A minibinder against a cyanobacterial SH3 domain-containing protein

The target is an SH3 domain-containing protein from Cyanobacteriota, with this sequence: MKRQTLHPFLTTTLATILFGLTATRLLADPISITSDFSAPVTRSGQSGGAVDSNDCGFVPSAPQEVIQVSERMNYLRMSVESEGENPTLLVKGPNGRFCILADSGDGASMSGVWMPGTYEVYVGDEQGQNHQYTLRLSTQQ

Its site consists mainly of two strands and their neighbouring loops, met by a 64-residue minibinder that starts as: QKKDDEIFIFFFIEGNTLTVMIYDPDGDLYEFEFEKDSKPSLTFKNGKLYMTLDGKTYELTKVQ

Predicted structure:
């Protein structure tokens, strides 16, 4: 009498599964600004997108950055520098919408008091091109 | 020579009034008052400040 062992390896290459679920397809990672914010934050991305904003160039349909300000910041500087010319900076905040078009340069910046709330930041392009940008948030000039 | 193109924006909410103060690169001050829920749309382009209300765009002039 003999017993034969089957060998069905459920090699679950299902191991495959493990990674599929880590897709980081989520939204842009928020930048959280709290009262002890002291070190600059730098983010990089591609300017421009498919949406014609009419007055702020071409932007993506979703913000490249989301900034969450937990309490009033008496001074916060946001700046963008692009590898191309004519980037735009579009900020949709709790109190209004601001657009800054760079003149003939490759950068734009705004500074001032930031009220608590969520700010959606778009880095656009006046001609609908895409260029690498660097966005910087700082409490220093 | 490149000029500073930095715009300084100051928001102040008191009661139902939103005050927006903007210093342009030349140091000129613009000051506006809105209802706090109005959410103005402001654009700085070619050294000029524009405001959009109800889909219409107005070029803002220096203070009176």
């Amino acid at each position: 009498m003999k017993r034969q062992t089957l060998h069905p390896f459920l090699t679950t290459t299902l191991a495959t599964i493990l990674f599929g679920l880590t897709a980081t397809r989520l939204l842009a990672d928020p930048i959280s600004i709290t009262s002890d914010f002291s070190a600059p934050v730098t983010r990089s991305g591609q300017s421009g997108g498919a949406v014609d904003s009419n007055d702020c160039g071409f932007v993506p349909s979703a913000p490249q950055e989301v900034i969450q300000v937990s309490e009033r910041m008496n001074y916060l500087r946001m700046s963008v520098e692009s590898e191309g010319e004519n980037p735009t900076l579009l900020v949709k905040g709790p109190n209004g919408r601001f657009c800054i078009l760079a003149d003939s340069g490759d950068g734009a910046s705004m500074s001032g008091v930031w009220m608590p709330g969520t700010y959606e930041v778009y880095v656009g392009d006046e001609q609908g091109q895409n260029h690498q940008y660097t966005l910087r948030l700082s409490t220093q000039q | 020579q490149k000029k500073d193109d930095e715009i300084f924006i100051f928001f102040f909410i008191e009661g139902n009034t939103l005050t927006v103060m903007i210093y342009d690169p030349d140091g000129d001050l613009y000051e506006f008052e809105f209802e706090k829920d109005s959410k103005p749309s402001l654009t700085f382009k070619n050294g000029k400040l524009y405001m959009t209300l109800d889909g219409k765009t107005y070029e803002l002039t220096k203070v009176q």

Binder strand 1 makes backbone hydrogen bonds with target Ser111 and Val113, while binder strand 4 pairs with target Arg97, Cys99 and Leu101. The target also offers a hydrophobic surface of Phe98, Ile100 and Met110, and its Arg77 forms a salt bridge with binder Glu6.

Structures and outcomes here are computed, not measured, with each effect reflecting a prediction model's assessment of the interface. Each round makes one edit to the best design so far and is compared with it.

Round 1 changes isoleucine 13 to valine, and predicted binding is about the same. Both side chains only graze target Asn95 from strand 1, so the extra carbon of isoleucine seems to add little. Ile13 stays.

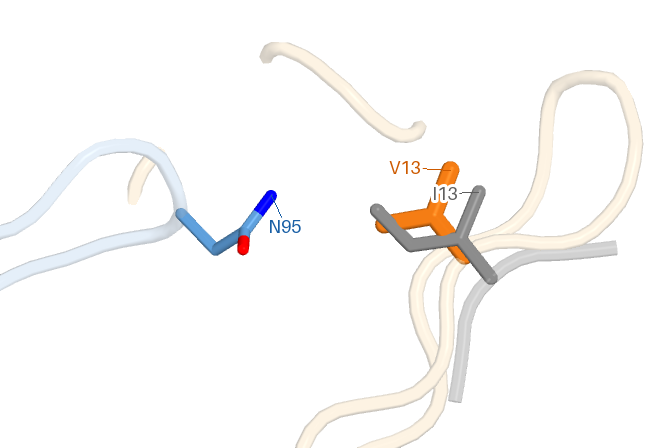
Isoleucine 13 to valine beside target Asn95, with the old side chain gray, the new one orange and the target's residues blue. Only one of the repeated predictions is pictured each time, with dashes for its possible hydrogen bonds; the text counts only contacts that most of the models share.

Round 2 changes phenylalanine 32 to proline, and the design is far less likely to bind, by the model. Phe32 lies in strand 3 without any lasting target contact, yet the variant cannot be placed reliably on the target. Proline lacks the backbone NH used in strand pairing, so the likely cause is damage to the binder's own sheet. The edit is dropped.

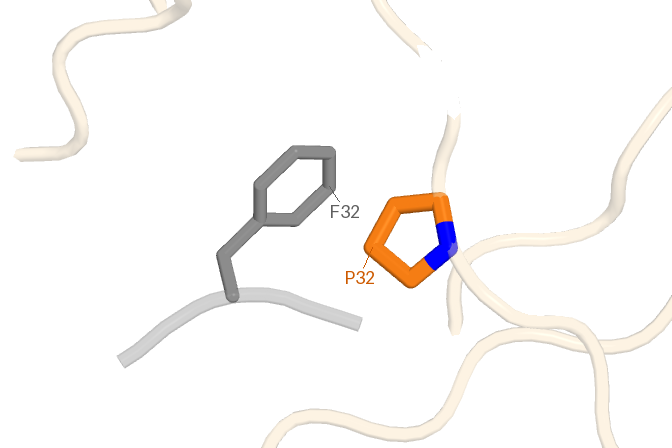
Phenylalanine 32 to proline, with the variant laid onto the earlier pose and no target residue near enough to draw.

In round 3, asparagine 46 to lysine makes predicted binding much stronger. The asparagine, in the loop after strand 4, has no consistent partner on the target. Lysine rests against target Asp103 and hydrogen bonds to it through its own backbone. A long, positive side chain plausibly suits this acidic target loop, although no salt bridge appears. Lys46 is carried forward.

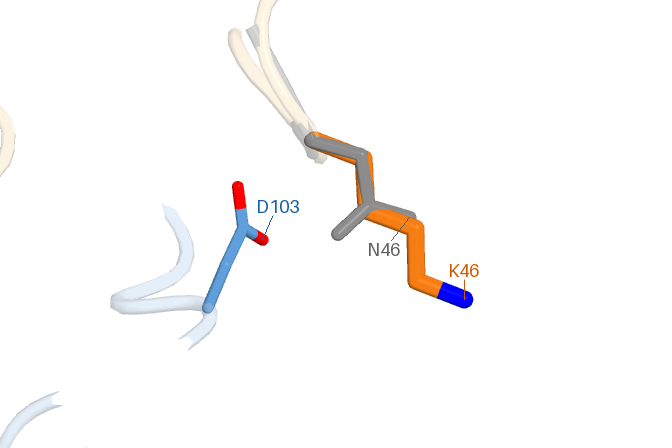
Asparagine 46 to lysine, shown with target Asp103.

Round 4 changes phenylalanine 44 to histidine, and predicted binding is much weaker. This strand 4 residue keeps its backbone bonds to target Cys99 and Leu101, and binder Thr43 gains a hydrogen bond to target Asp55. Strand 1 loosens, however: binder Glu6 and Ile7 lose contacts with target Ser109, and binder Ile9 comes off target Met110. A smaller, more polar ring may support the arrangement of the binding strands less well. Phe44 stays.

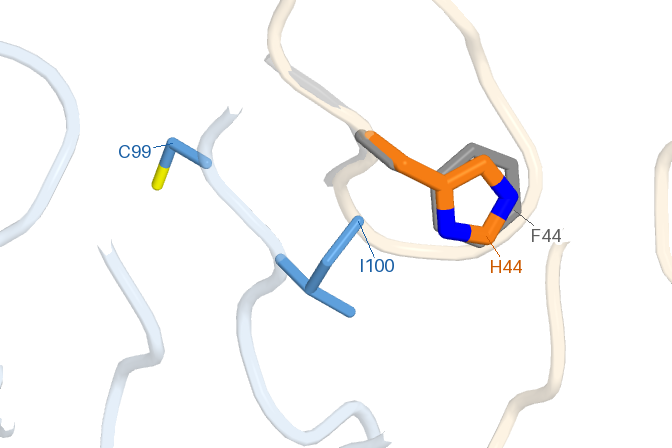
Phenylalanine 44 to histidine, beside target Cys99 and Ile100.

With glutamine 1 to leucine in round 5, the design is less likely to bind, by the model. Neither residue holds a contact with the target from the tip of the chain. Elsewhere, binder Phe8 leaves target Tyr75 and binder Thr43 bonds to target Asp55. These distant changes do not clearly explain the result, and Gln1 remains.

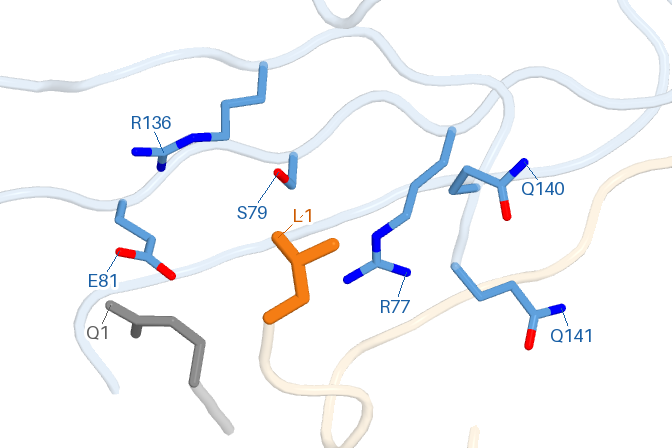
Glutamine 1 to leucine, with target Arg77, Ser79, Glu81, Arg136, Gln140 and Gln141.

Round 6 changes leucine 42 to valine, giving much weaker predicted binding. Both residues pair with target Arg97 and Cys99 from strand 4 and touch target Phe98. Binder Phe11, though, loses its packing against target Asn95 and Met115, while binder Leu18 settles against that asparagine. The shorter valine, branched next to the backbone, probably fills the space beside target Phe98 less well. Leu42 is retained.

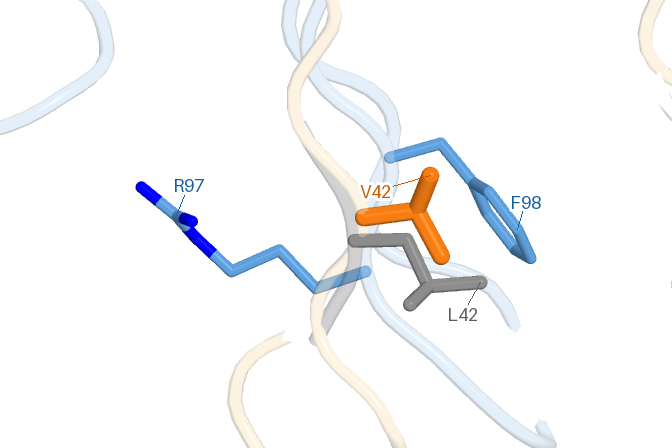
Leucine 42 to valine, beside target Arg97 and Phe98.

In round 7, leucine 18 to phenylalanine weakens predicted binding. Leucine only brushes target Asn95 from strand 2, whereas the ring lies against it, and binder Phe11 loses its own contact there. The added bulk seems to compete with a neighbour for a small polar residue that offers little hydrophobic surface. The edit is set aside.

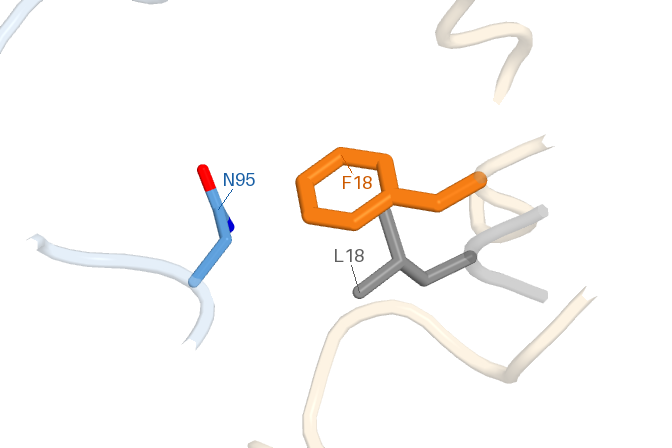
Leucine 18 to phenylalanine, shown with target Asn95.

Round 8 changes lysine 39 to glutamate, and by the model the design is far less likely to bind. In the loop before strand 4, lysine skims target Pro94, Asn95 and Gly96. Glutamate skims only Asn95 and Gly96, and binder Phe11 loses target Met115. Such light contacts hardly explain so large an effect, though the charge reversal may matter for an already acidic binder. Lys39 stays.

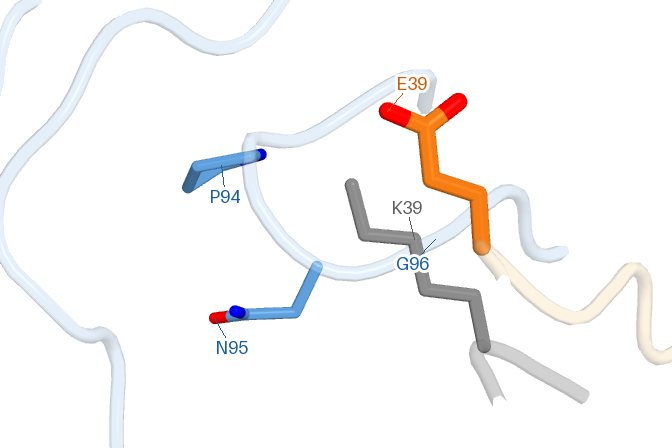
Lysine 39 to glutamate, near target Pro94, Asn95 and Gly96.

Round 9 changes phenylalanine 11 to proline, and predicted binding is stronger. In strand 1, phenylalanine touches target Asn95, Phe98, Val113 and Met115, while proline keeps only Asn95 and Val113. The pose shifts: binder Ile7 gains packing with target Met110 and a backbone hydrogen bond to target Ser111, and binder Phe8 reaches target Gly112, at the cost of contacts with target Ser109. A compact, rigid residue may let the strand settle more comfortably. Pro11 joins Lys46 in the best design so far.

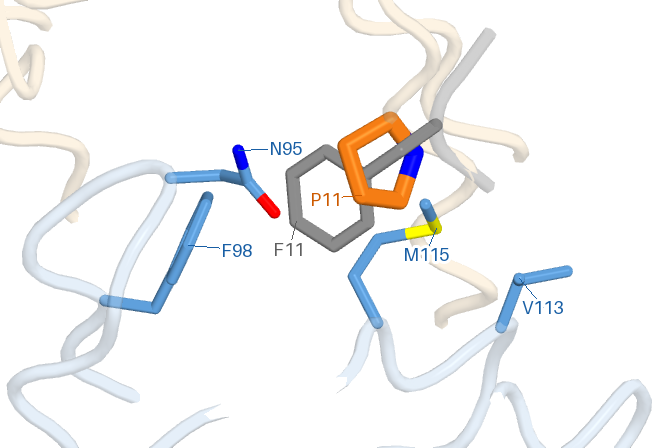
Phenylalanine 11 to proline, among target Asn95, Phe98, Val113 and Met115.

Phenylalanine 44 to glutamate, in round 10, leaves the design less likely to bind, by the model. Pairing with target Cys99 and Leu101 survives, but binder Lys46 loses its hydrogen bond to target Asp103. Binder Glu6 also trades contacts with target Tyr75 and Ser111 for a bond to Ser109. A carboxylate is probably a poor substitute for a nonpolar ring near target Ile100, and the edit is dropped.

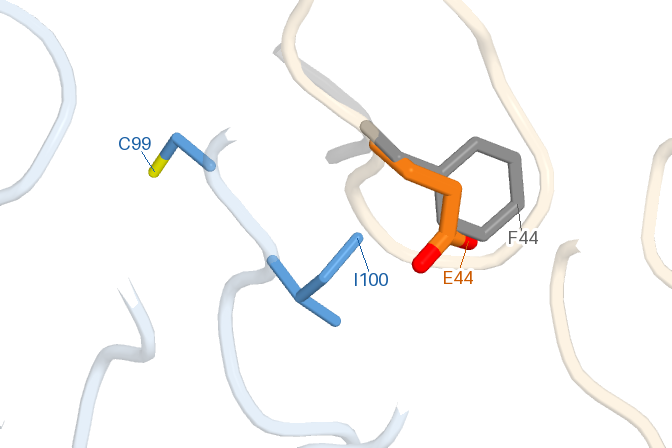
Phenylalanine 44 to glutamate, beside target Cys99 and Ile100.

Round 11 changes leucine 42 to glutamine, and predicted binding is weaker. Glutamine keeps the backbone bonds to target Arg97 and Cys99 and still lies on target Phe98. Hydrogen bonds appear elsewhere, to target Asp55, Pro94 and Ser109, while binder Glu6 loses its bond to target Tyr75. The cost of putting a polar amide against a hydrophobic ring may outweigh those gains. Leu42 stays.

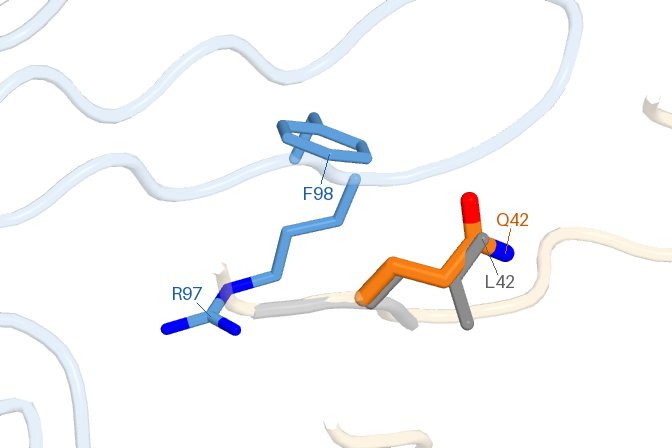
Leucine 42 to glutamine near target Arg97 and Phe98, with the old binder laid onto the new pose.

After isoleucine 7 to leucine in round 12, the design is more likely to bind, by the model. Leucine keeps the packing against target Ile100 and the backbone pairing with Ser111, gives up Met110, and adds pairing with Ser109. As the pose shifts, binder Asp5 also pairs with target Ser109 and binder Lys2 reaches target Asp106, though binder Glu6 and Phe8 lose some contacts. Moving the side chain's branch outward appears to let strand 1 pair over a longer stretch. Leu7 is carried forward with Pro11 and Lys46.

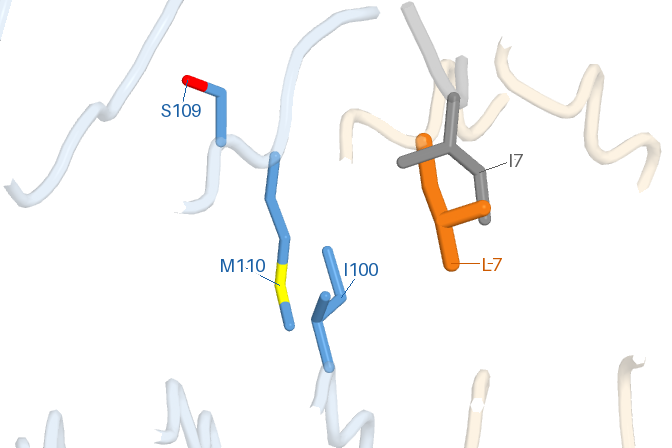
Isoleucine 7 to leucine, with target Ile100, Ser109 and Met110.

Round 13 changes isoleucine 9 to tryptophan, and predicted binding weakens. Isoleucine sits against target Phe98 and Met110 from strand 1. Tryptophan keeps the backbone pairing and the Met110 contact, but leaves Phe98 for target Gly112 and Tyr119 and adds a hydrogen bond to the backbone of target Val113. Meanwhile binder Pro11 loses target Asn95 and binder Phe44 loses target Ile100. The large ring seems to win its contacts by displacing others, and Ile9 remains.

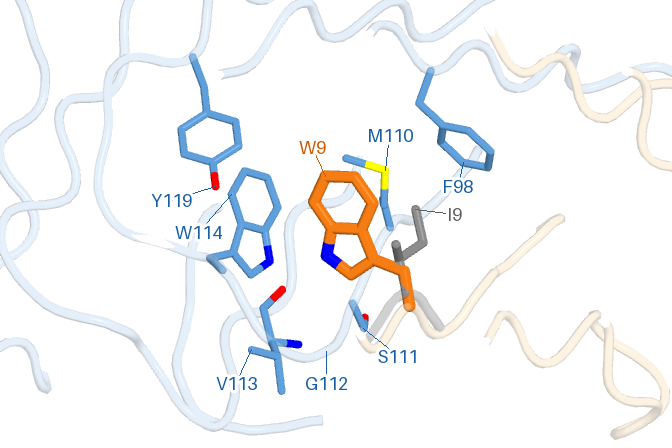
Isoleucine 9 to tryptophan, among target residues including Phe98, Met110, Gly112, Val113 and Tyr119.

In round 14, phenylalanine 8 to valine leaves predicted binding essentially unchanged. The ring touches target Tyr75 and Ser111 from strand 1, and valine reaches only the serine. The aromatic contact therefore looks dispensable, perhaps offset by how readily valine forms strands. Phe8 is kept.

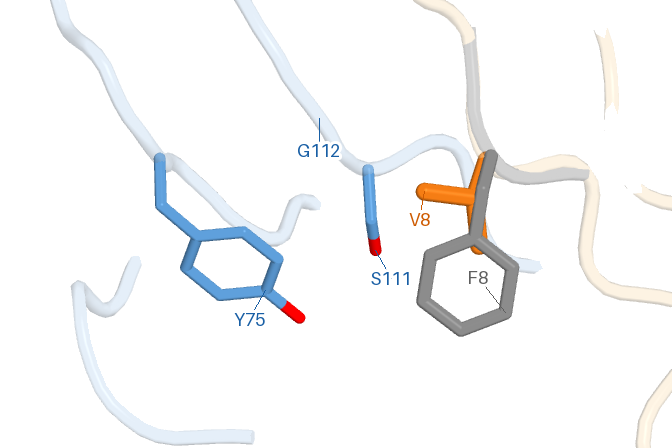
Phenylalanine 8 to valine, with target Tyr75, Ser111 and Gly112.

Round 15 changes leucine 42 to glutamate, and the design is far less likely to bind, by the model. Contacts with target Arg97, Phe98 and Cys99 persist, while binder Lys2 comes off target Asp106 and binder Phe10 off target Gly112. Shielding a charge from water against target Phe98 is probably costly even when the side chain fits. The edit is dropped.

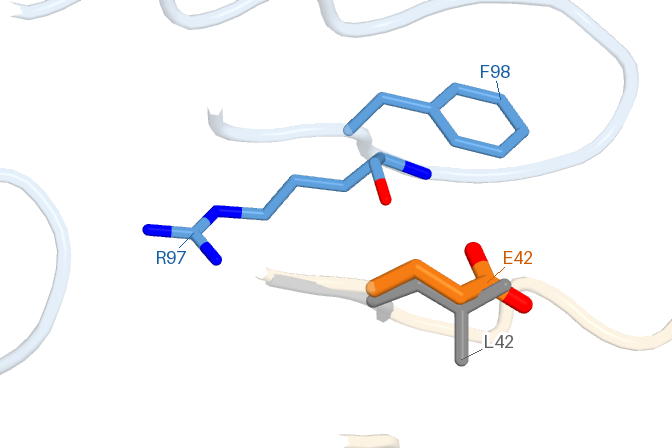
Leucine 42 to glutamate near target Arg97 and Phe98, with the old binder laid onto the new pose.

Phenylalanine 44 to alanine, in round 16, makes predicted binding much weaker. The backbone bonds to target Cys99 and Leu101 hold, but alanine loses the ring's contact with target Ile100. The pose shifts, binder Leu7 also leaves that isoleucine, and binder Asp5 unpairs from target Ser109. This suggests that the ring supports a hydrophobic cluster seating both binding strands. Phe44 stays.

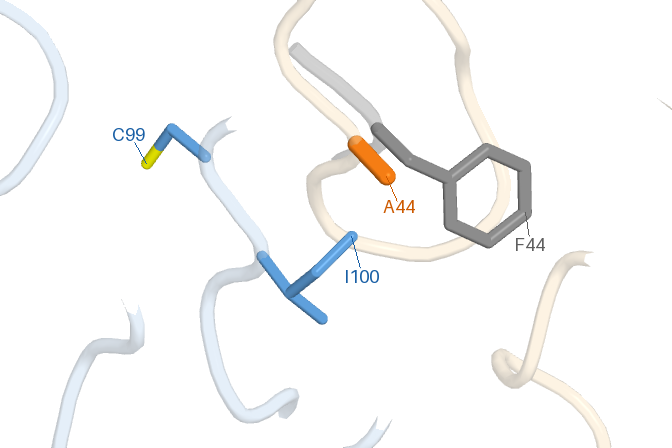
Phenylalanine 44 to alanine near target Cys99 and Ile100, with the old binder laid onto the new pose.

Round 17 changes isoleucine 9 to valine, and the design is about as likely to bind as before, by the model. Valine preserves the packing against target Phe98 and Met110 and the pairing with Ser111 and Val113, and only binder Lys2 loses its packing with target Asp106. A compact branched side chain appears sufficient here. Ile9 is retained.

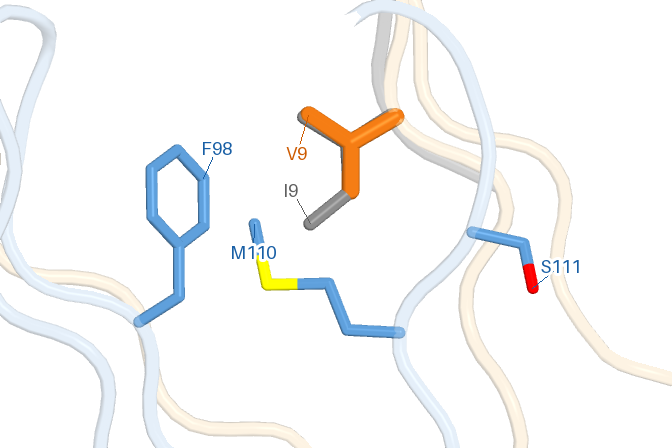
Isoleucine 9 to valine, with target Phe98, Met110 and Ser111.

Round 18 changes phenylalanine 44 to tyrosine, and predicted binding holds roughly level. Tyrosine makes the same backbone bonds to target Cys99 and Leu101 and covers target Ile100. The six-membered ring seems to be what matters, with room to spare for a hydroxyl. Phe44 remains.

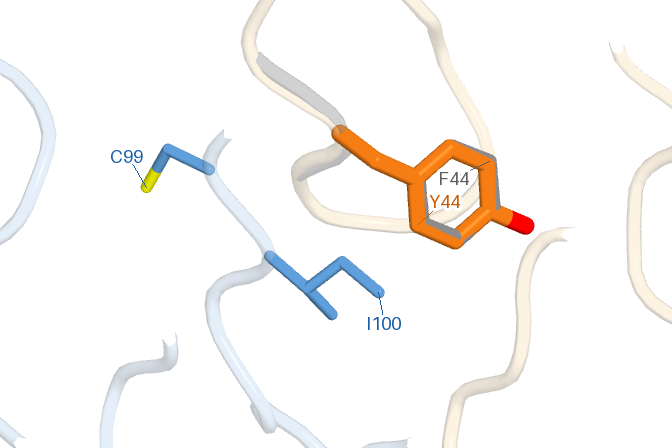
Phenylalanine 44 to tyrosine, beside target Cys99 and Ile100.

The best design overall combines isoleucine 7 to leucine, phenylalanine 11 to proline and asparagine 46 to lysine. Its predicted binding is much stronger than that of the start, and its interface is modelled with confidence. Its sequence is: QKKDDELFIFPFIEGNTLTVMIYDPDGDLYEFEFEKDSKPSLTFKKGKLYMTLDGKTYELTKVQ

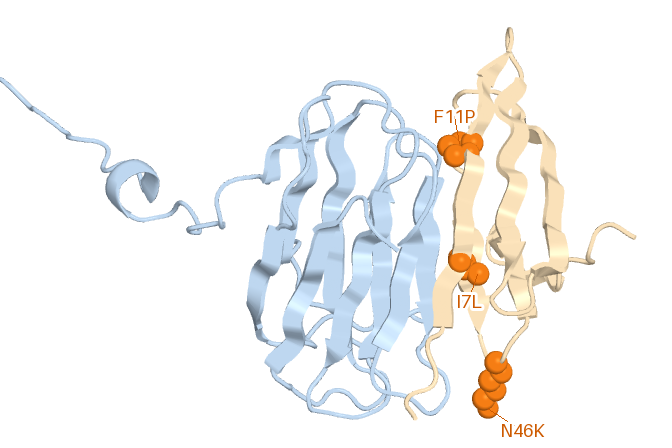
The whole final complex, with the target pale blue, the binder pale orange and the side chains that differ from the start as orange spheres.

The predictions favor a binder that pairs its backbone with both target strands. Binder positions 5, 7 and 9 meet target Ser109, Ser111 and Val113, while binder positions 40, 42 and 44 meet target Arg97, Cys99 and Leu101. Pairing alone is not enough, since the target's Phe98, Ile100 and Met110 appear to need hydrophobic partners of particular sizes. Among the residues tried, these are leucine at 7 and 42, isoleucine or valine at 9, and phenylalanine or tyrosine at 44.

At the edges, the predictions favor proline at binder position 11, lysine at 46 beside target Asp103, and lysine over glutamate at 39. Salt bridges from binder Lys2 to target Glu81 and Asp106, and from binder Glu6 to target Arg77, are present in the final model but untested by any edit. Binder positions 8 and 13 tolerate valine. The choices to avoid are shorter, polar or charged residues at 42, small or strongly polar ones at 44, extra bulk at 9 or 18, leucine at 1, and proline at 32 within the binder's own sheet.